# Fitting a minibinder to a 3D domain protein

The surface covered by the binder was a patchwork of loops, short strands and a helix, where exposed aromatic rings lay among charged side chains and accessible backbone groups. It belonged to a 3D domain protein from Mitsuokella multacida. The binder, a 91-residue helical miniprotein, met it mainly with its third and fourth helices.

Target sequence: MASPLANASVLHPDYVESVEIKAVQELAQDQTRIVQGNVSAYTGGYVMANGERPHVGAVANDVLPFGTVVKINGREYVVKDRFGGNYGIERFDIYMDDESSCWDFGRQYVDVEIVGGI

Starting binder: QLSPEDRAKFEELRRLYREAKAAADEEGKGYYSKIAESLKDVDLSIYKGGNVEDLRLLASIVERFINAKSADDKEYLGEKADKQVYILKRQ

Here is the predicted structure of the unmutated complex.
Amino acid sequence: MASPLANASVLHPDYVESVEIKAVQELAQDQTRIVQGNVSAYTGGYVMANGERPHVGAVANDVLPFGTVVKINGREYVVKDRFGGNYGIERFDIYMDDESSCWDFGRQYVDVEIVGGI
Amino acid sequence: QLSPEDRAKFEELRRLYREAKAAADEEGKGYYSKIAESLKDVDLSIYKGGNVEDLRLLASIVERFINAKSADDKEYLGEKADKQVYILKRQ
């Protein structure tokens, strides 16, 4: 954030809080974030938490906003579902079309790149 | 409304759940109690569409949980079962 506020003692408390929010927003917009992911796979169901039918390319996460793009093992996924367990940002569940693909994937501890929304 | 076939599969799932819970309680592993808690609340009415595949998936996960040897595998399978119960409940 480009805010040059050096002297908070002369400022209204609401202004100081606003500057902090803007600074956090600027950092989030400018950075690709990598987390150490605990990644699994799932299938089944008729509807994801965002209201869409489950489909390849979707991923579940309990923290990231719907629409967030992540990269896992060189592929892009869009957060469209919840894990439903109050897990942290590092826990991901990739939607796959069939049970055997899910078992083949298993659980992988891999870097997850949070690219951002489109 | 569950069909007789779906009801039979639910009853087998509840049997597997009781076995998994007994094994987890005997080992004193707290995270196995989470899978048991999730399955304890499985009630036939949550299976609204008759989608046998979602129930078969849960049964498959529980069976693997019962047979898993490592704590890491049991944790992974417990989380997977919890997710499957969440999917079943929200349908």
């Amino acid at each position: 954030m480009a805010s040059p506020l050096a002297n908070a003692s002369v400022l209204h408390p609401d202004y100081v809080e606003s500057v902090e929010i803007k600074a956090v927003q600027e950092l989030a917009q400018d950075q690709t974030r990598i987390v150490q992911g605990n990644v699994s796979a799932y299938t089944g169901g008729y509807v994801m938490a965002n209201g869409e039918r489950p489909h390849v390319g979707a991923v579940a996460n309990d923290v990231l906003p719907f629409g967030t793009v992540v990269k896992i093992n060189g592929r892009e996924y869009v957060v469209k579902d919840r894990f439903g367990g109050n897990y942290g940002i590092e826990r991901f569940d990739i939607y796959m079309d069939d049970e055997s693909s899910c078992w083949d994937f298993g659980r992988q501890y891999v870097d997850v790149e949070i690219v951002g929304g489109i | 409304q569950l069909s007789p076939e779906d009801r039979a599969k639910f009853e087998e799932l509840r049997r597997l759940y009781r076995e998994a819970k007994a094994a987890a309680d005997e080992e004193g592993k707290g995270y196995y109690s989470k899978i048991a808690e999730s399955l304890k609340d499985v009630d036939l009415s949550i299976y609204k569409g008759g989608n046998v595949e979602d129930l078969r998936l849960l049964a498959s996960i529980v069976e693997r949980f019962i047979n898993a040897k490592s704590a890491d595998d049991k944790e992974y399978l417990g989380e997977k079962a919890d997710k499957q119960v969440y999917i079943l409940k929200r349908q």

None of these binders was made or tested, and all structures and outcomes were computed. In each trial, a script swapped residues in the best binder so far, called the parent.

## The rim near target Glu99 and Tyr46

In trial 1, where Ser60→Ala/Tyr76→Phe was made, predicted affinity was essentially preserved. Each swap removed a hydroxyl. Ala60 gave up serine's hydrogen bond to target Glu99, while Phe76 still lay against target Gly106 and Arg107 and also reached Ser40. Neither hydroxyl seemed essential, and the starting design remained the parent.

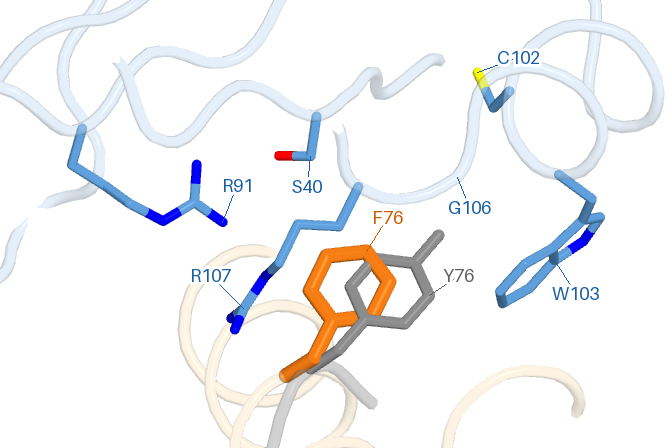
Tyr76→Phe near target Ser40, Gly106 and Arg107, with the old side chain gray, the new one orange and target residues blue. The close-ups each come from a single predicted structure, whose polar contacts are dashed; only those that persist from model to model count as bonds in the text.

As a variant of the parent, Glu27→Gly/Asn51→Ser (trial 2) was predicted to be about as effective a binder. Position 27, in helix 1, had no lasting target contact. The smaller Ser51 only grazed target Tyr46, where asparagine had rested, and binder Arg56 gained a salt bridge to target Glu99. Neither swap was kept.

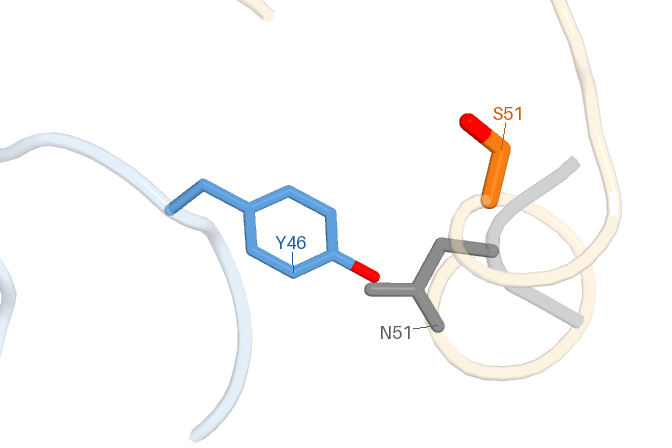
Asn51→Ser beside target Tyr46.

## Charges and rings along helices 3 and 4

The thing to know about trial 3, Asp54→Ser/Glu79→Tyr, was that it greatly weakened the predicted interaction. In the parent, Asp54 hydrogen-bonded to the backbone of target Gly45, and Glu79 lay against target Tyr87 while forming a salt bridge with Arg91. The variant could not be placed reliably on the target. Losing either carboxylate might have been responsible.

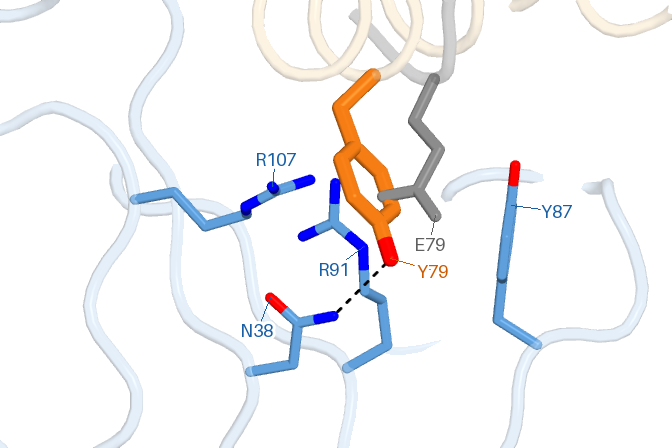
Glu79→Tyr near target Tyr87, Arg91 and Arg107.

For Glu79→Leu/Lys80→Glu/Arg90→Val/Gln91→Glu, trial 4, the computed call was far worse. Besides Glu79, this removed binder Lys80, which bonded to the backbone of target Ala41 and lay against Trp103. Binder Arg90 had engaged the target's Val47 backbone, Met48 and Asp81, and binder Gln91 its Gly45 and Tyr46. No dependable complex emerged, plausibly because the swaps stripped out complementary charges and hydrogen-bond donors together.

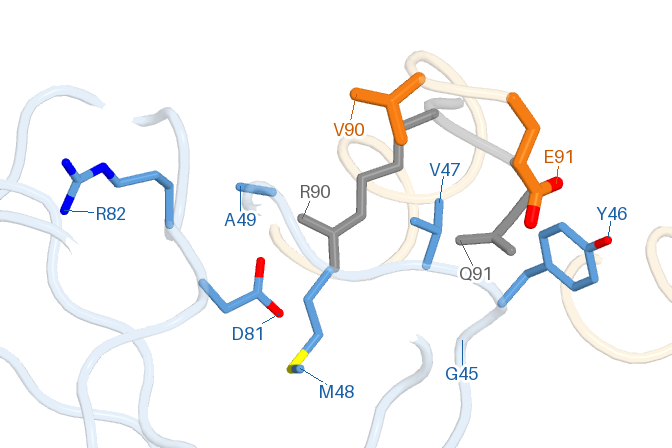
Arg90→Val/Gln91→Glu near target Tyr46, Val47, Met48 and Asp81.

When Ile61→Phe/Arg64→Asp/Glu75→Asp/Tyr86→Phe was introduced in trial 5, predicted binding declined sharply. Binder Ile61 and Arg64 had both leaned on target Trp103, Tyr86 had covered target Phe83 and Gly84, and Glu75 had only brushed target Arg107. A short aspartate would replace arginine poorly against a ring, but with the binding position uncertain, no single swap could be blamed.

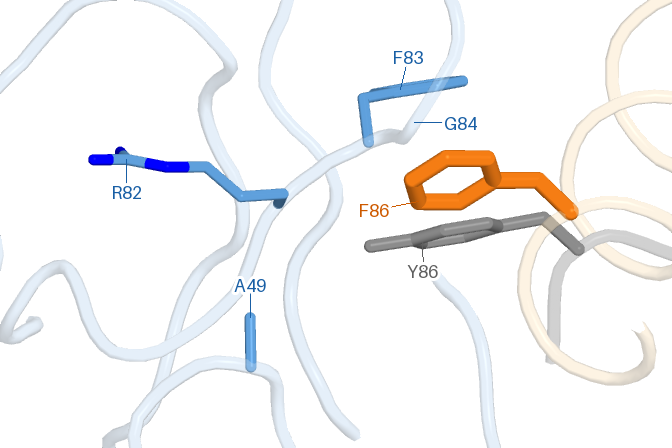
Tyr86→Phe, laid onto the parent's pose, near target Arg82, Phe83 and Gly84.

It seemed from the modelling that Arg64→Leu/Asp72→Tyr, trial 6, bound far less strongly than the parent. The long arginine at target Trp103 was gone, as was the aspartate's salt bridge to target Arg107. Leucine's hydrophobicity may not have compensated for its shorter reach, or tyrosine may have been too bulky. The predicted docking was too uncertain to tell, and the starting design still stood.

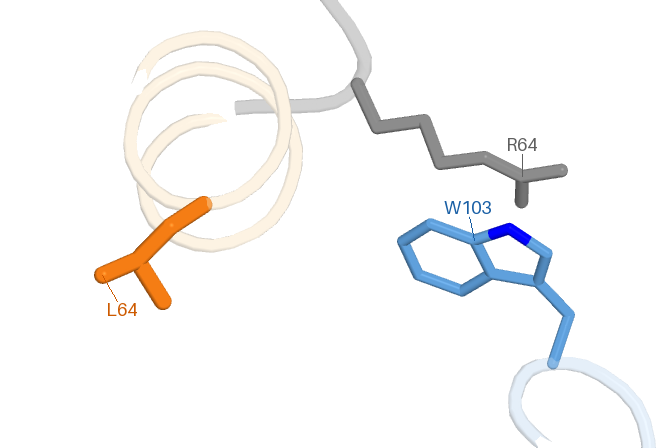
Arg64→Leu, laid onto the parent's pose, beside target Trp103.

## Around target Tyr87 and Trp103

In trial 7, where Lys29→Glu/Ser60→Asn/Gly78→Ala/Asp82→Glu was made, predicted affinity climbed. Binder Asp82 had made no steady contact, but glutamate, one methylene longer, hydrogen-bonded to target Tyr87. Asn60 retained the bond to target Glu99. Glu29 and Ala78 stayed clear of the target, although alanine may have steadied helix 4, since it favors helices more than glycine does. The contributions could not be separated, and all four swaps passed into the new parent.

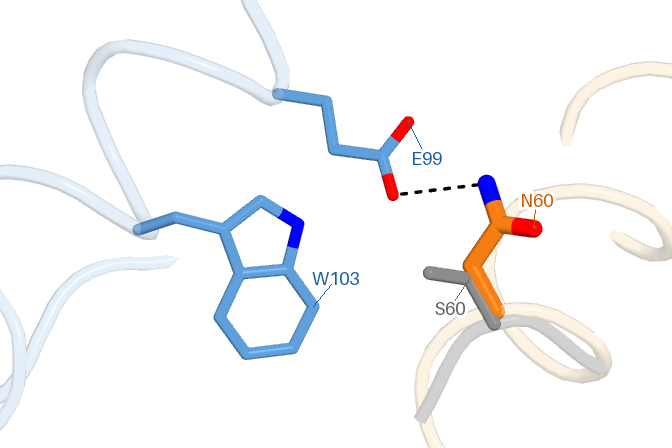
Ser60→Asn near target Glu99 and Trp103.

As a variant of that parent, Leu57→Ile/Lys80→Arg (trial 8) was a stronger predicted binder. Ile57 sat against target Thr43 and Glu99 as leucine had, and Arg80 kept lysine's contacts with the target's Ala41 backbone and Trp103. Binder Lys83 gained a hydrogen bond to the backbone of target Arg82. Arginine's flat guanidinium group may have suited a site offering both a ring and a carbonyl, though neither swap was tried alone. Both were carried forward.

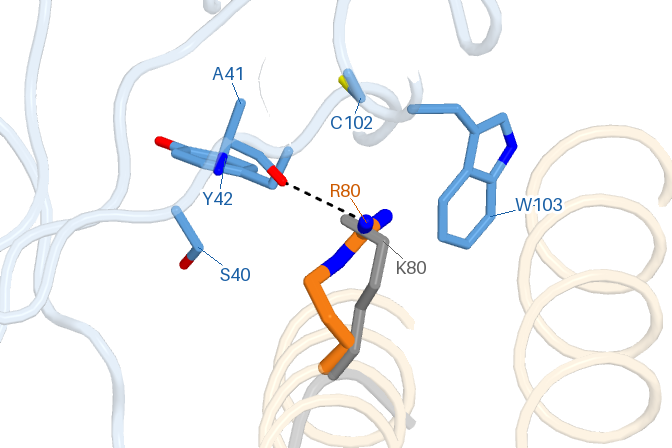
Lys80→Arg near target Ala41, Tyr42 and Trp103.

The thing to know about trial 9, Gly50→Ala/Asn51→Pro/Arg80→Lys/Glu82→Asp, was that it weakened the predicted interaction. Ala50 lost glycine's backbone hydrogen bond to target Tyr46, although Pro51 settled against that ring. Asp82 still bonded to target Tyr87 but no longer packed against it. Lys80 kept arginine's partners, yet binder Lys83 lost its bond to the target's Arg82 backbone. These small losses may have added up, and the parent was retained.

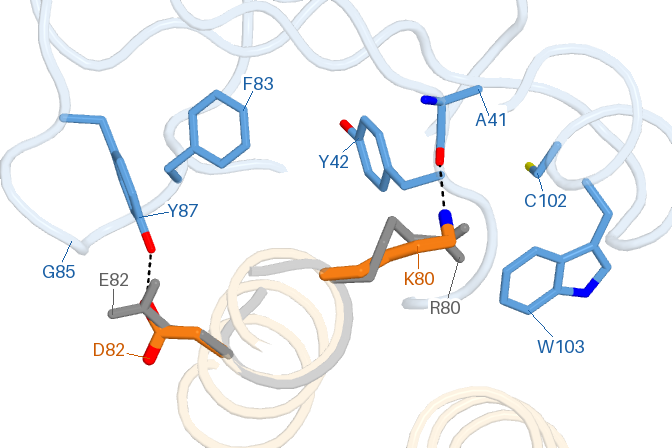
Arg80→Lys/Glu82→Asp near target Ala41, Tyr87 and Trp103.

## The outer helices and the network around binder Glu79

For Glu19→Gln/Tyr31→Lys, trial 10, the predicted call was worse. Neither position, in helices 1 and 2 respectively, held a target contact before or after. Elsewhere, binder Arg80 lost its bond to the target's Ala41 backbone, while binder Glu79 gained a salt bridge to target Arg107. An indirect effect through the fold was possible, but the contacts left the cause unclear.

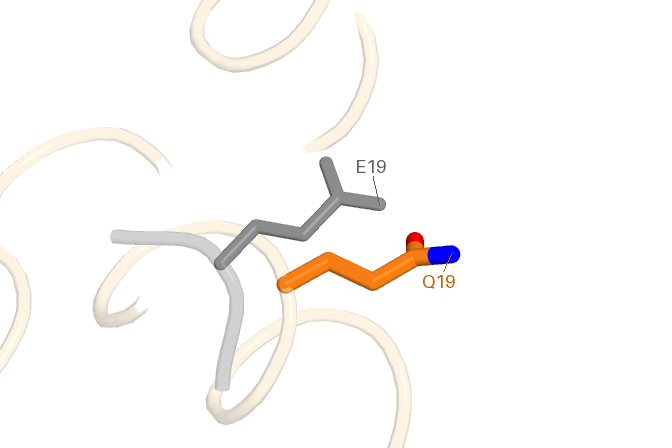
Glu19→Gln, with no target residue close enough to be drawn.

When Glu19→Gln/Glu79→Asp was introduced in trial 11, predicted binding declined. The shorter Asp79 kept the salt bridge to target Arg91 but lost the packing against Tyr87, and binder Lys83 switched from target Asp93 to Asp81. That rearrangement may have been costly, although the remote Gln19, shared with the previous trial, could also have contributed.

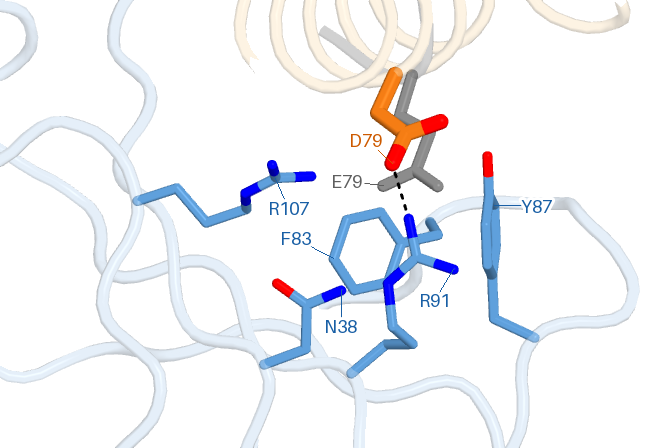
Glu79→Asp near target Phe83, Tyr87 and Arg91.

The Arg14→Glu/Asn51→Ser/Asp72→Glu/Glu79→Asp variant of trial 12 seemed, in the prediction, to bind about as strongly as the parent. Glu72 lost the hold on target Arg107, but Asp79, giving up target Tyr87, now paired with both Arg91 and Arg107. Ser51 hydrogen-bonded to target Tyr46 and rested against it, and Glu14 stayed off the interface. Gains apparently offset losses, so aspartate at 79 was tolerable in this company. The parent was unchanged.

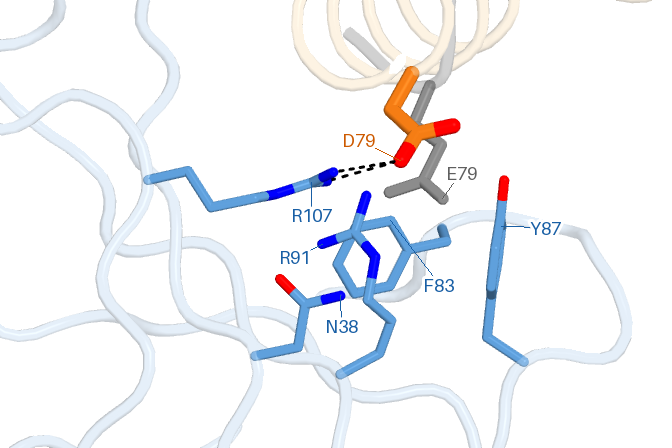
Glu79→Asp near target Tyr87, Arg91 and Arg107.

In trial 13, where Asn60→Asp/Glu79→Asp was made, predicted affinity fell steeply. Asparagine had hydrogen-bonded to target Glu99, whereas Asp60, nearly identical in shape, put a negative charge beside it. Repulsion was a likely contributor. Asp79 contacted both Tyr87 and Arg91 of the target, but binder Lys83 again left target Asp93 for Asp81.

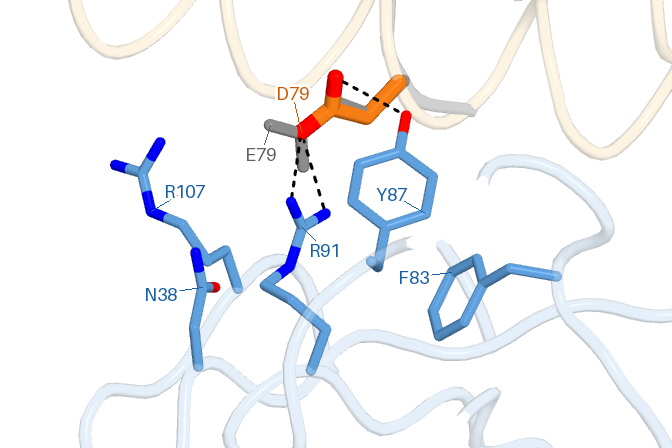
Glu79→Asp with target Asn38, Tyr87 and Arg91 nearby.

## The binding face and the scaffold behind it

As a variant of the parent, Ile57→Tyr/Arg64→Ile/Asp72→Pro/Gln91→Asp (trial 14) was a much weaker predicted binder, with no trustworthy placement on the target. Tyrosine may have crowded the site at target Thr43 and Glu99, and proline could have distorted the start of helix 4 near target Arg107. The side chains that had met target Trp103 from position 64 and Tyr46 from position 91 were also shortened.

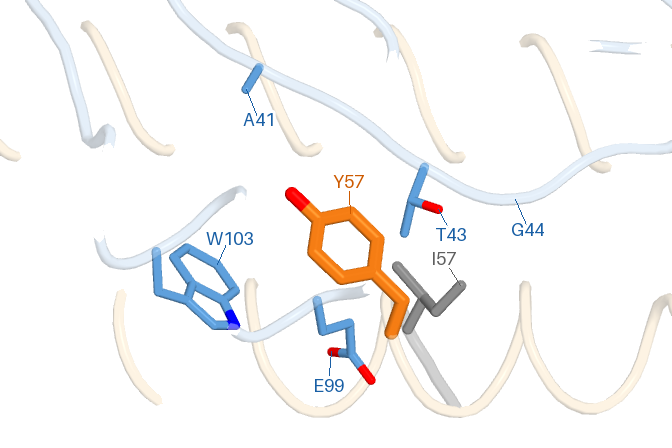
Ile57→Tyr, laid onto the parent's pose, near target Thr43, Glu99 and Trp103.

The thing to know about trial 15, Lys9→Leu/Arg18→Glu, was that it left the predicted interaction much as it was. Both positions lay in helix 1, out of contact with the target. Binder Arg80 shifted its packing from target Trp103 to Tyr42, suggesting that either ring could serve. The swaps were not adopted.

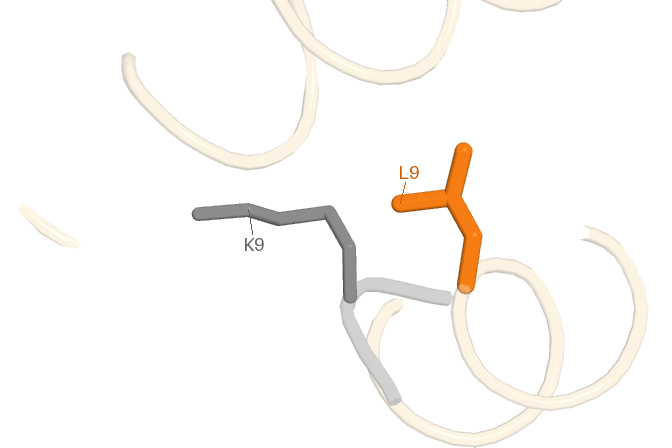
Lys9→Leu, with no target residue near enough to appear.

For Ile57→Asp/Asp72→Ser/Glu79→Arg/Glu82→Phe, trial 16, the computed call was far worse. No reliable complex formed, but on the parent's geometry Asp57 would have faced target Glu99, and Arg79 would have faced target Arg91, both pairings of like charges. Ser72 could not form a salt bridge with target Arg107, nor could the Phe82 side chain replace the hydrogen bond to target Tyr87.

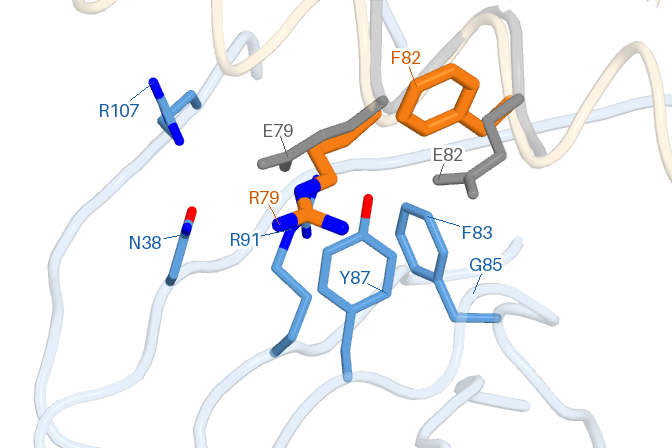
Glu79→Arg/Glu82→Phe, laid onto the parent's pose, near target Tyr87, Arg91 and Arg107.

When Lys74→Ile/Glu79→Asp was introduced in trial 17, predicted binding declined sharply. Position 74 never held a target contact, and Asp79 paired with target Arg91 and Arg107 while leaving Tyr87. Binder Tyr76 reached target Trp103, but binder Ile57 lost target Thr43, Arg80 lost the target's Ala41 backbone, and Lys83 again traded target Asp93 for Asp81. That trade accompanied every Asp79 variant that fared worse, suggesting that the surrounding network mattered as well as the bridge to Arg91.

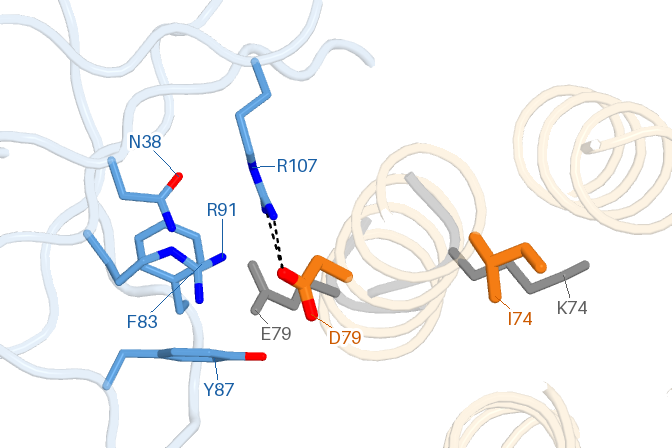
Lys74→Ile/Glu79→Asp, with target Tyr87, Arg91 and Arg107 shown.

## What this surface asks of a binder

The best design was that of trial 8, carrying Lys29→Glu/Leu57→Ile/Ser60→Asn/Gly78→Ala/Lys80→Arg/Asp82→Glu. It had a confidently modelled interface and was predicted to bind better than the starting design.

Final binder: QLSPEDRAKFEELRRLYREAKAAADEEGEGYYSKIAESLKDVDLSIYKGGNVEDLRILANIVERFINAKSADDKEYLAERAEKQVYILKRQ

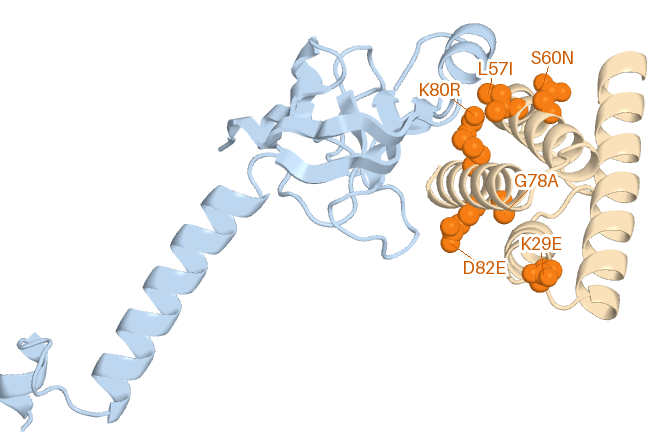
The final complex, with the target pale blue, the binder pale orange and side chains that differ from the start shown as orange spheres.

On helix 3, the predictions favored a medium-sized aliphatic residue at 57, a neutral residue such as asparagine at 60 beside target Glu99, and Ile61 and Arg64 against target Trp103. Binder Gly50 and Asp54 supplied hydrogen bonds to the target's Gly45–Tyr46 loop.

On helix 4, they favored acids at 72 and 79 facing target Arg107 and Arg91, an aromatic ring at 76, arginine at 80, and glutamate at 82 to reach target Tyr87. Binder Lys83 and Arg90 paired with target Asp93 and Asp81, while binder Tyr86, Ile87 and Gln91 covered target Phe83, Tyr42 and Tyr46, respectively.

Because swaps always came in groups, these preferences remained inferences. The predictions argued against acids at 57 or 60, against removing the negative charge at 79 or, usually, shortening that side chain, and against replacing several established contacts at once. They favored modest changes in reach and shape that kept charges complementary and the target's rings covered.